Reading a nanobody interface with a VWA domain-containing protein

The target is a VWA domain-containing protein, and the chain used here may be just one domain of it. Its binding site spans a helical stretch, several strands and nearby loops, including both ends of the chain.

The target sequence: MQKPARFLVIIDAGGSMVARLFDDTRALVSEIDASTEEVAVMTAALTPTRTALDADWDEALQGHSRAERAGAEVYTLDV

The starting binder, a nanobody of 113 residues: QVQLQESGGGLVQPGGSLRLSCAASGTLSDFYLGGWYRQAPGKERELVASIANKDSQGYAESVEGRFTISRDNVKNTLYLQMNSLKPEDTAMYYCRDFSTGSWGQGTQVTVSS

In silico complex, binder last:
Amino acid sequence: MQKPARFLVIIDAGGSMVARLFDDTRALVSEIDASTEEVAVMTAALTPTRTALDADWDEALQGHSRAERAGAEVYTLDV
Amino acid sequence: QVQLQESGGGLVQPGGSLRLSCAASGTLSDFYLGGWYRQAPGKERELVASIANKDSQGYAESVEGRFTISRDNVKNTLYLQMNSLKPEDTAMYYCRDFSTGSWGQGTQVTVSS
């Protein structure tokens, strides 16, 4: 059974935006390349819950540099 | 695999309204995270409305206050209510399920006198 996305993570990868969706175990559900304008629409009514540098997110975002992870924004989705 | 089918496009006069529907076939994913994109000739596809969580919606500035995205959980259908339509809203409209990354086939909206 596919688990629903619980988190939306926005990462600025050197001027390119990546939107990643994760389930409640922080396993990747899907990944979307997104423009800055798309990200603004996706997140307009959301509030970031924390930065991505805590231990829970450091492992899940291993494909990104430390600077990118430090700037990543995590949004919690109430599904 | 999820298949998405848009409907409700058509020709309408400026100031008019249309309601687009996007029906998902399949049961692997729902529209709890999705959006509507549009693409006019010669322009890049742009996200105009998104829905996240049960009540969190986002809109592009160009459509805010005129367009409303909503979801029917029972029918697995995403809607876009478009009011006060302008000629610049003319485009092919696509829905997308962000959880699967799937796209619909598109429905044409033409706003012309």

Numbering runs sequentially along each chain and follows no antibody scheme. All structures and binding changes here are computed, and none is confirmed by measurement.

In the starting model, the binder's framework meets the helical stretch: Y37 hydrogen-bonds to target E38, L47 rests against target E38, V41 and M42, and S50 hydrogen-bonds to the backbone of target V41. In CDR1, Y32 lies against target P4 and V79, and L33 against target L21. In CDR2, N53 bonds to the backbone of target D78. In CDR3, R96 meets target I32, while F98 covers target I32 and M42 and makes a backbone hydrogen bond to target S30. Each design is made from, and compared with, the best design so far.

What is the binding outcome of S56G? No meaningful shift is predicted. This CDR2 serine only grazes target A45 and L46, and glycine still grazes A45, so the side chain seems to contribute little here. The starting design stays.

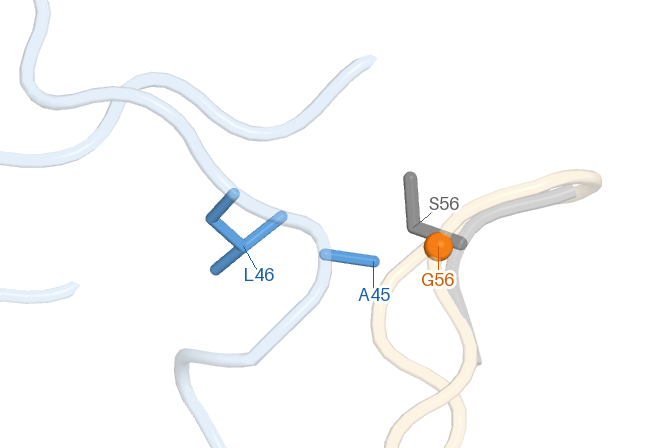
S56G beside target A45 and L46, with the old side chain in gray, the new in orange and target residues in blue. Here and below, any dashes link polar atoms that lie close in one sampled model; the text goes by what most predictions agree on, which may be fewer bonds.

Might G58R be expected to bind more tightly or more poorly? Far poorer binding is expected. The CDR2 glycine sits lightly against target V41 and A44, and with arginine the binder cannot be placed reliably. A long, charged side chain probably lacks room so near the helix.

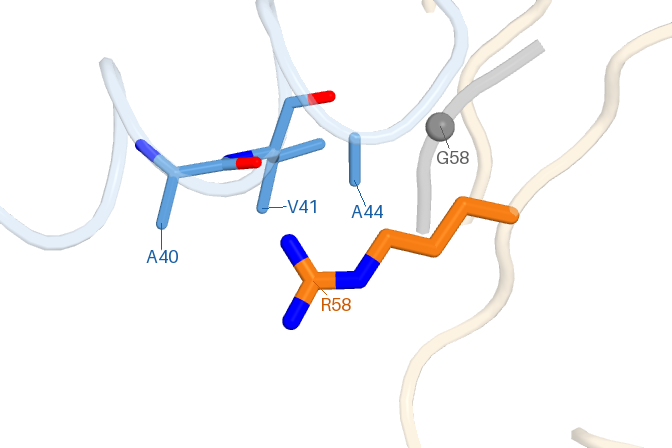
G58R beside target A40, V41 and A44.

Where does Y32S belong: stronger binder, weaker binder or no change? The prediction is no change. The CDR1 tyrosine's contacts with target P4 and V79 give way to a serine that touches target A5 and hydrogen-bonds to its backbone. The new bond may offset the lost ring, but the substitution is not kept.

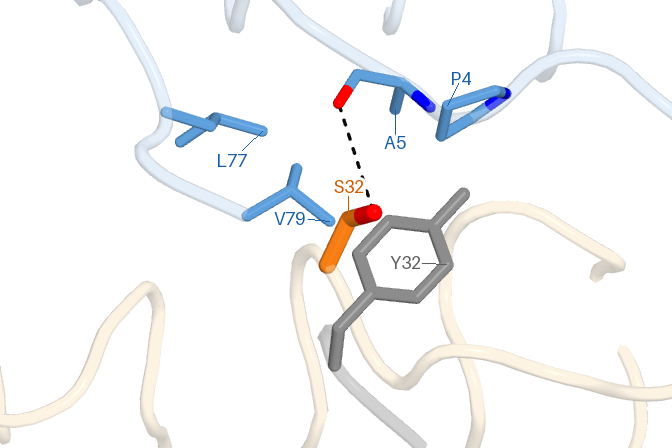
Y32S among target P4, A5, L77 and V79.

If we swap in D30S/G34A/N53R/S99V, does the binder hold on any differently? Yes, it is predicted to lose some hold. Arginine at binder position 53 lies against target D78 and V79 but lacks asparagine's hydrogen bond. Binder positions 30 and 34 still make no lasting contact, position 99 remains marginal, and S50 gains contact with target V41. The lost bond could matter, though no substitution is isolated.

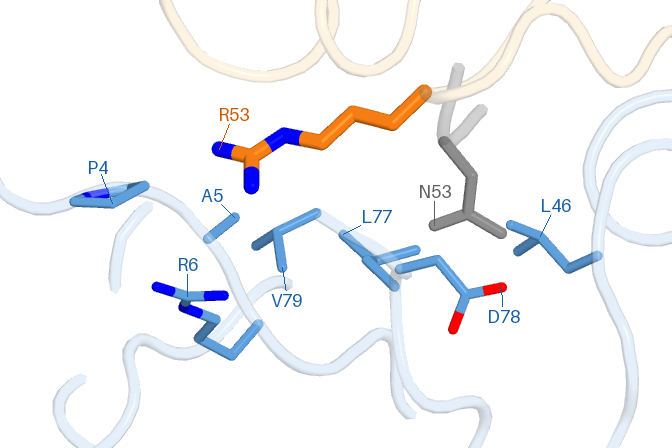
N53R near target L77, D78 and V79.

How does N53K alter the interaction? It leaves the predicted interaction about the same, and the starting design stays. Lysine gives up both the contact and the hydrogen bond with target D78. That bond therefore looks dispensable, and its loss alone is unlikely to explain the previous result.

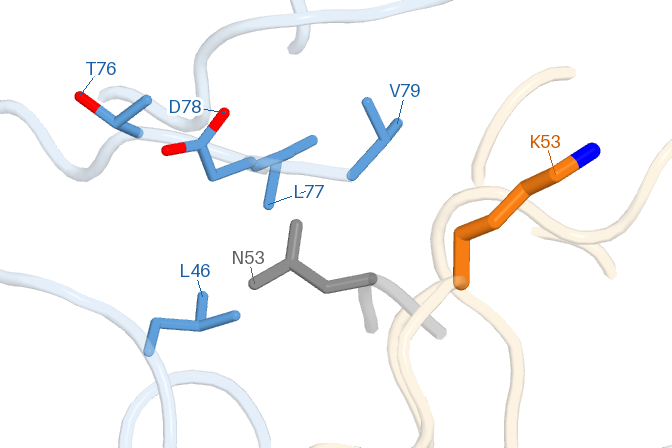
N53K near target L77, D78 and V79.

What is the binding outcome of D30I/A52S/N53I/G101N? An improvement is predicted, and all four substitutions carry forward. In CDR2, I53 rests against target D78 without a hydrogen bond, and the unchanged K54 now meets target D78 and V79. Binder S52 brushes target L77 as alanine did, N101 in CDR3 begins to brush target E31 and I32, and I30 makes no lasting contact. A closer fit of CDR2 to the target's acidic chain end, which would suit lysine, is a plausible cause, but no single substitution can take the credit.

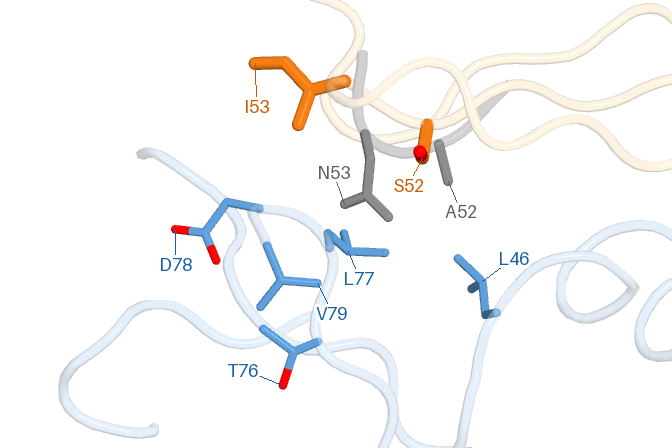
N53I and A52S near target L46, L77, D78 and V79.

Might I30N/Y32W/K54N/F98T be expected to bind more tightly or more poorly? Much poorer binding is expected, and no dependable pose emerges. Three contacting side chains change together: Y32 on target P4 and A5, K54 on target D78 and V79, and F98 on target I32 and M42. Threonine probably cannot cover that last hydrophobic patch as phenylalanine does, though the cause may be shared.

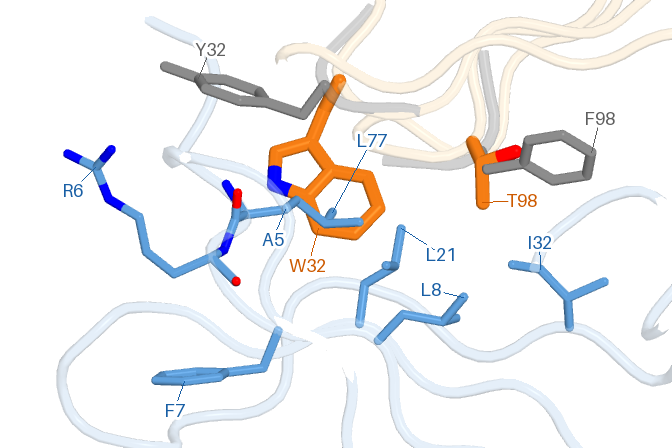
Y32W and F98T laid onto the earlier design's pose, near target A5, L8, L21 and I32.

Where does L28A/Y32Q/L33F/I53V belong: stronger binder, weaker binder or no change? It is a predicted weaker binder. Binder F33 reaches target L21 and M42 as well as L8, and V53 adds target V79 to D78. However, binder Q32 leaves target P4 and A5 and only skims V79, while A28 loses a faint touch on target Q2. Added hydrophobic contact does not ensure a better prediction.

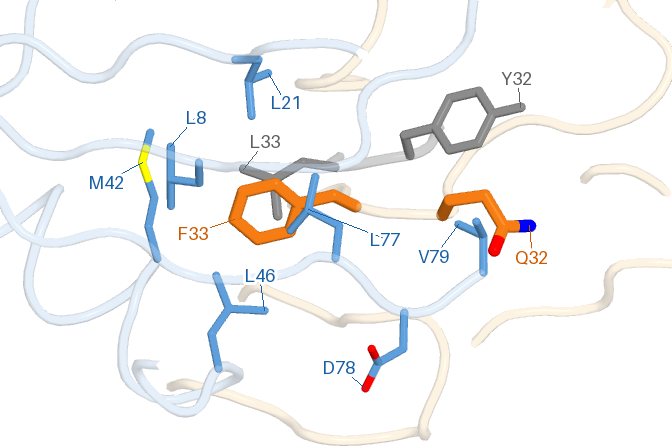
L33F and Y32Q among target L8, L21, M42 and V79.

If we swap in Y32N/S52N/Y59M/D97V, does the binder hold on any differently? Yes, its predicted hold is far weaker. Binder N32 and N52 hydrogen-bond to the backbones of target A5 and A45 respectively, while positions 59 and 97 have little contact before or after. But the pose moves: binder I53 gains target V79, K54 loses it, and L33 leaves target L8. The new bonds apparently fail to repay the disturbed nonpolar contacts.

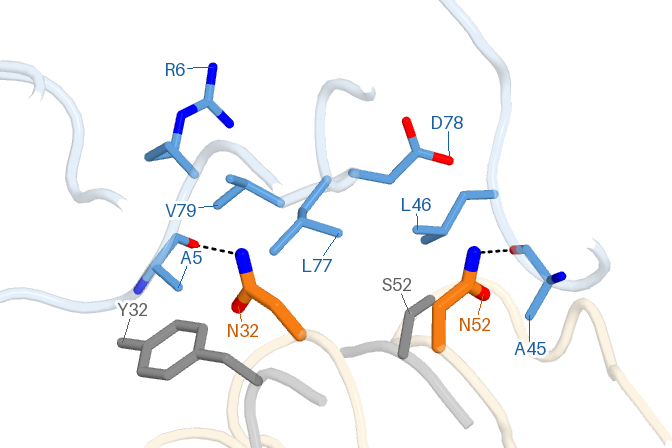
Y32N and S52N near target A5, A45, L77 and V79.

How does S29H alter the interaction? The predicted interaction is enhanced, making this the best design so far. Serine and histidine at this CDR1 position both just graze target Q2, so their contacts do not explain the gain. In the model carried forward, binder I30 makes a backbone hydrogen bond to target Q2, and Y32 lies against target Q2, P4 and A5.

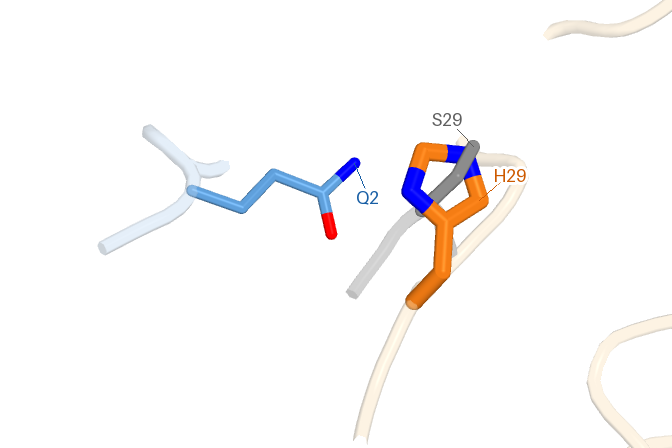
S29H beside target Q2.

What is the binding outcome of S99K? A reduction is predicted. The CDR3 serine touches the target only lightly, whereas lysine presses against target P4, A5 and V29 and bonds to the backbone of target K3. Meanwhile, binder I30 and Y32 lose their interactions with target Q2, and R96 loses target I32. The longer side chain seems to make its contacts at its neighbours' expense.

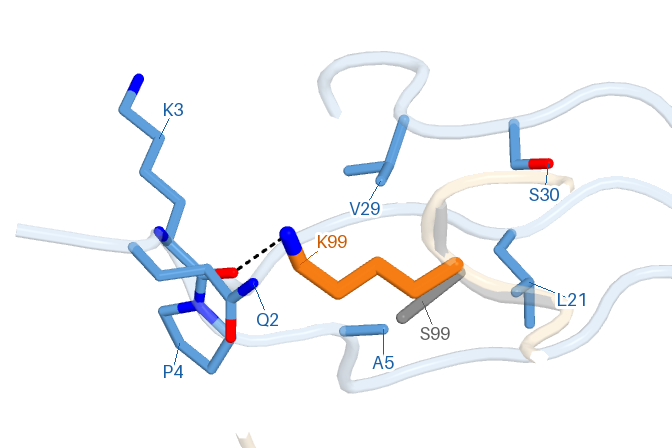
S99K among target Q2, K3, P4, A5 and V29.

Might L33Y be expected to bind more tightly or more poorly? Poorer binding is expected. Tyrosine keeps the CDR1 leucine's contacts with target L8 and L77, adds target L21 and M42, and hydrogen-bonds to the M42 backbone. These gains do not explain the decline. One possibility is that a rigid ring fits this hydrophobic patch less comfortably than leucine.

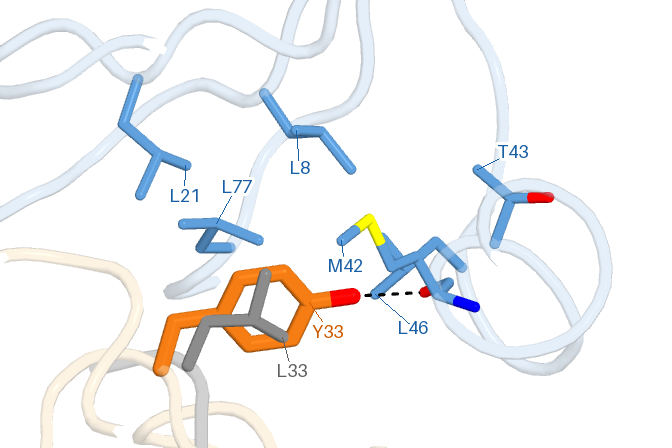
L33Y among target L8, L21, M42 and L77.

Where does Y32E/S50W/S99Y/T100Q belong: stronger binder, weaker binder or no change? It is predicted to be a far weaker binder. Binder W50 trades the hydrogen bond to target V41 for contact with target L8, V41 and M42. Binder Y99 reaches target Q2 through A5 and V29, much as lysine did, while E32 only skims target P4 and Q100 stays marginal. Binder L33 gains target L21, but I30 loses its bond to target Q2 and S56 no longer rests on target A45. Added bulk and the lost ring at binder position 32 may both contribute.

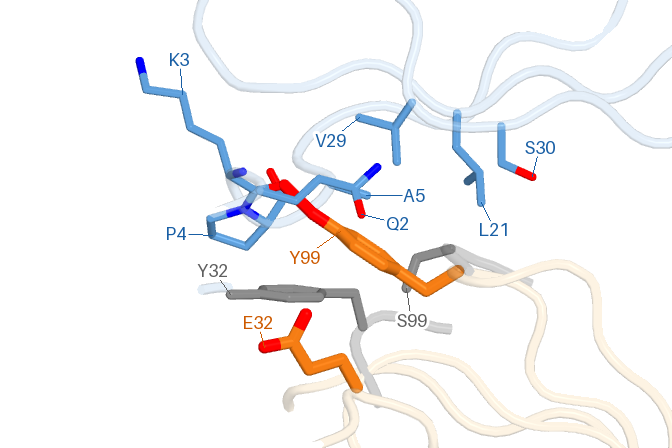
S99Y and Y32E near target Q2, K3, P4, A5 and V29.

If we swap in L33M/K54I/S56L/D97S, does the binder hold on any differently? Yes, it is predicted to lose much of its hold, with no trustworthy pose. Beforehand, binder L33 meets target L8 and L77, K54 meets target D78 and V79, S56 bonds to the backbone of target A45, and D97 brushes target Q2. Leucine lacks serine's hydroxyl and isoleucine lacks lysine's charge, but without a pose the cause remains open.

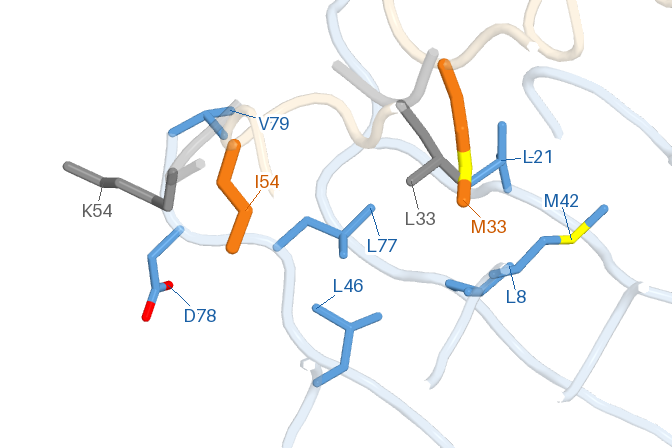
K54I and L33M near target L8, L77, D78 and V79.

How does I30T/L33Y/R96K/N101F alter the interaction? The predicted interaction is diminished. Binder Y33 again spreads over the hydrophobic patch, and F101 settles on target V29, S30 and E31. However, binder positions 30 and 32 let go of target Q2, and K96 scarcely reaches target I32. In the framework, Y37 loses target E38, which instead forms a salt bridge with binder R45 and a bond to the L47 backbone. L33Y is unfavorable alone, so it may account for part of this result.

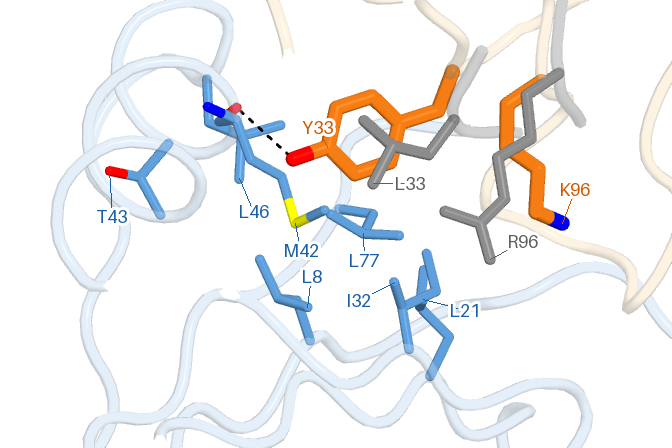
L33Y and R96K among target L8, L21, I32 and M42.

What is the binding outcome of H29F/I30D/G58Q/Y59D? A large reduction is predicted. Binder positions 29, 30 and 32 lose their contacts with target Q2, and Y32 also loses target A5. At the helix, binder Q58 meets target A44 and S50 gains contact with target V41, but D59 makes no lasting contact and L47 leaves target M42. As with G58R, a side chain in place of glycine may disturb how the binder sits, though it is not isolated here.

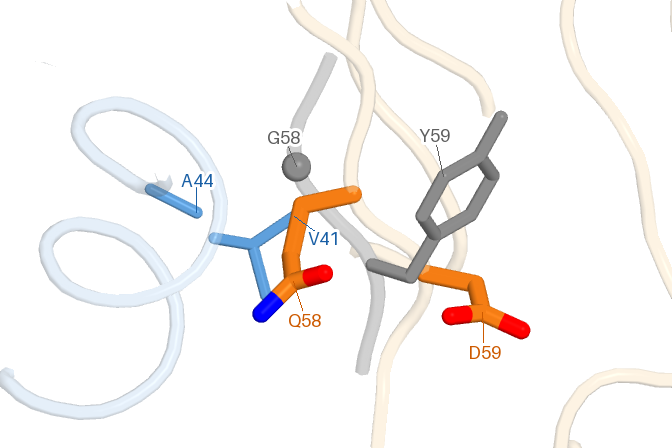
G58Q and Y59D beside target V41 and A44.

The best design overall is S29H/D30I/A52S/N53I/G101N. It is predicted to bind better than the start, with moderate confidence in its modelled interface.

Its sequence: QVQLQESGGGLVQPGGSLRLSCAASGTLHIFYLGGWYRQAPGKERELVASISIKDSQGYAESVEGRFTISRDNVKNTLYLQMNSLKPEDTAMYYCRDFSTNSWGQGTQVTVSS

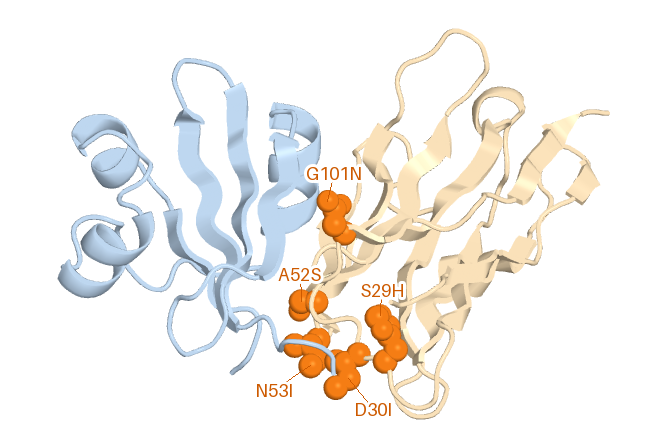
The whole final complex, with the target in pale blue, the binder in pale orange and side chains that differ from the start as orange spheres.

What, then, does this target want from a binder? The predictions favor keeping the binder's hydrophobic centre: leucine at 33 against target L8 and L77, L47 against target V41 and M42, and aromatic F98 with long R96 over target I32. Around it, the hydroxyl-bearing Y37, S50 and S56 supply hydrogen bonds to target E38, V41 and A45 respectively. Several of these roles rest on modelled contacts alone. At the target's chain ends, the favored design has binder H29, I30 and Y32 near target Q2, and nonpolar I53 with positive K54 near target D78. Of the retained substitutions, only S29H shows its benefit alone.

The predictions also favor glycine at binder position 58 and a small residue such as serine at 99. They argue against long side chains at either, against tyrosine at 33, and against new contacts that come at the cost of existing ones.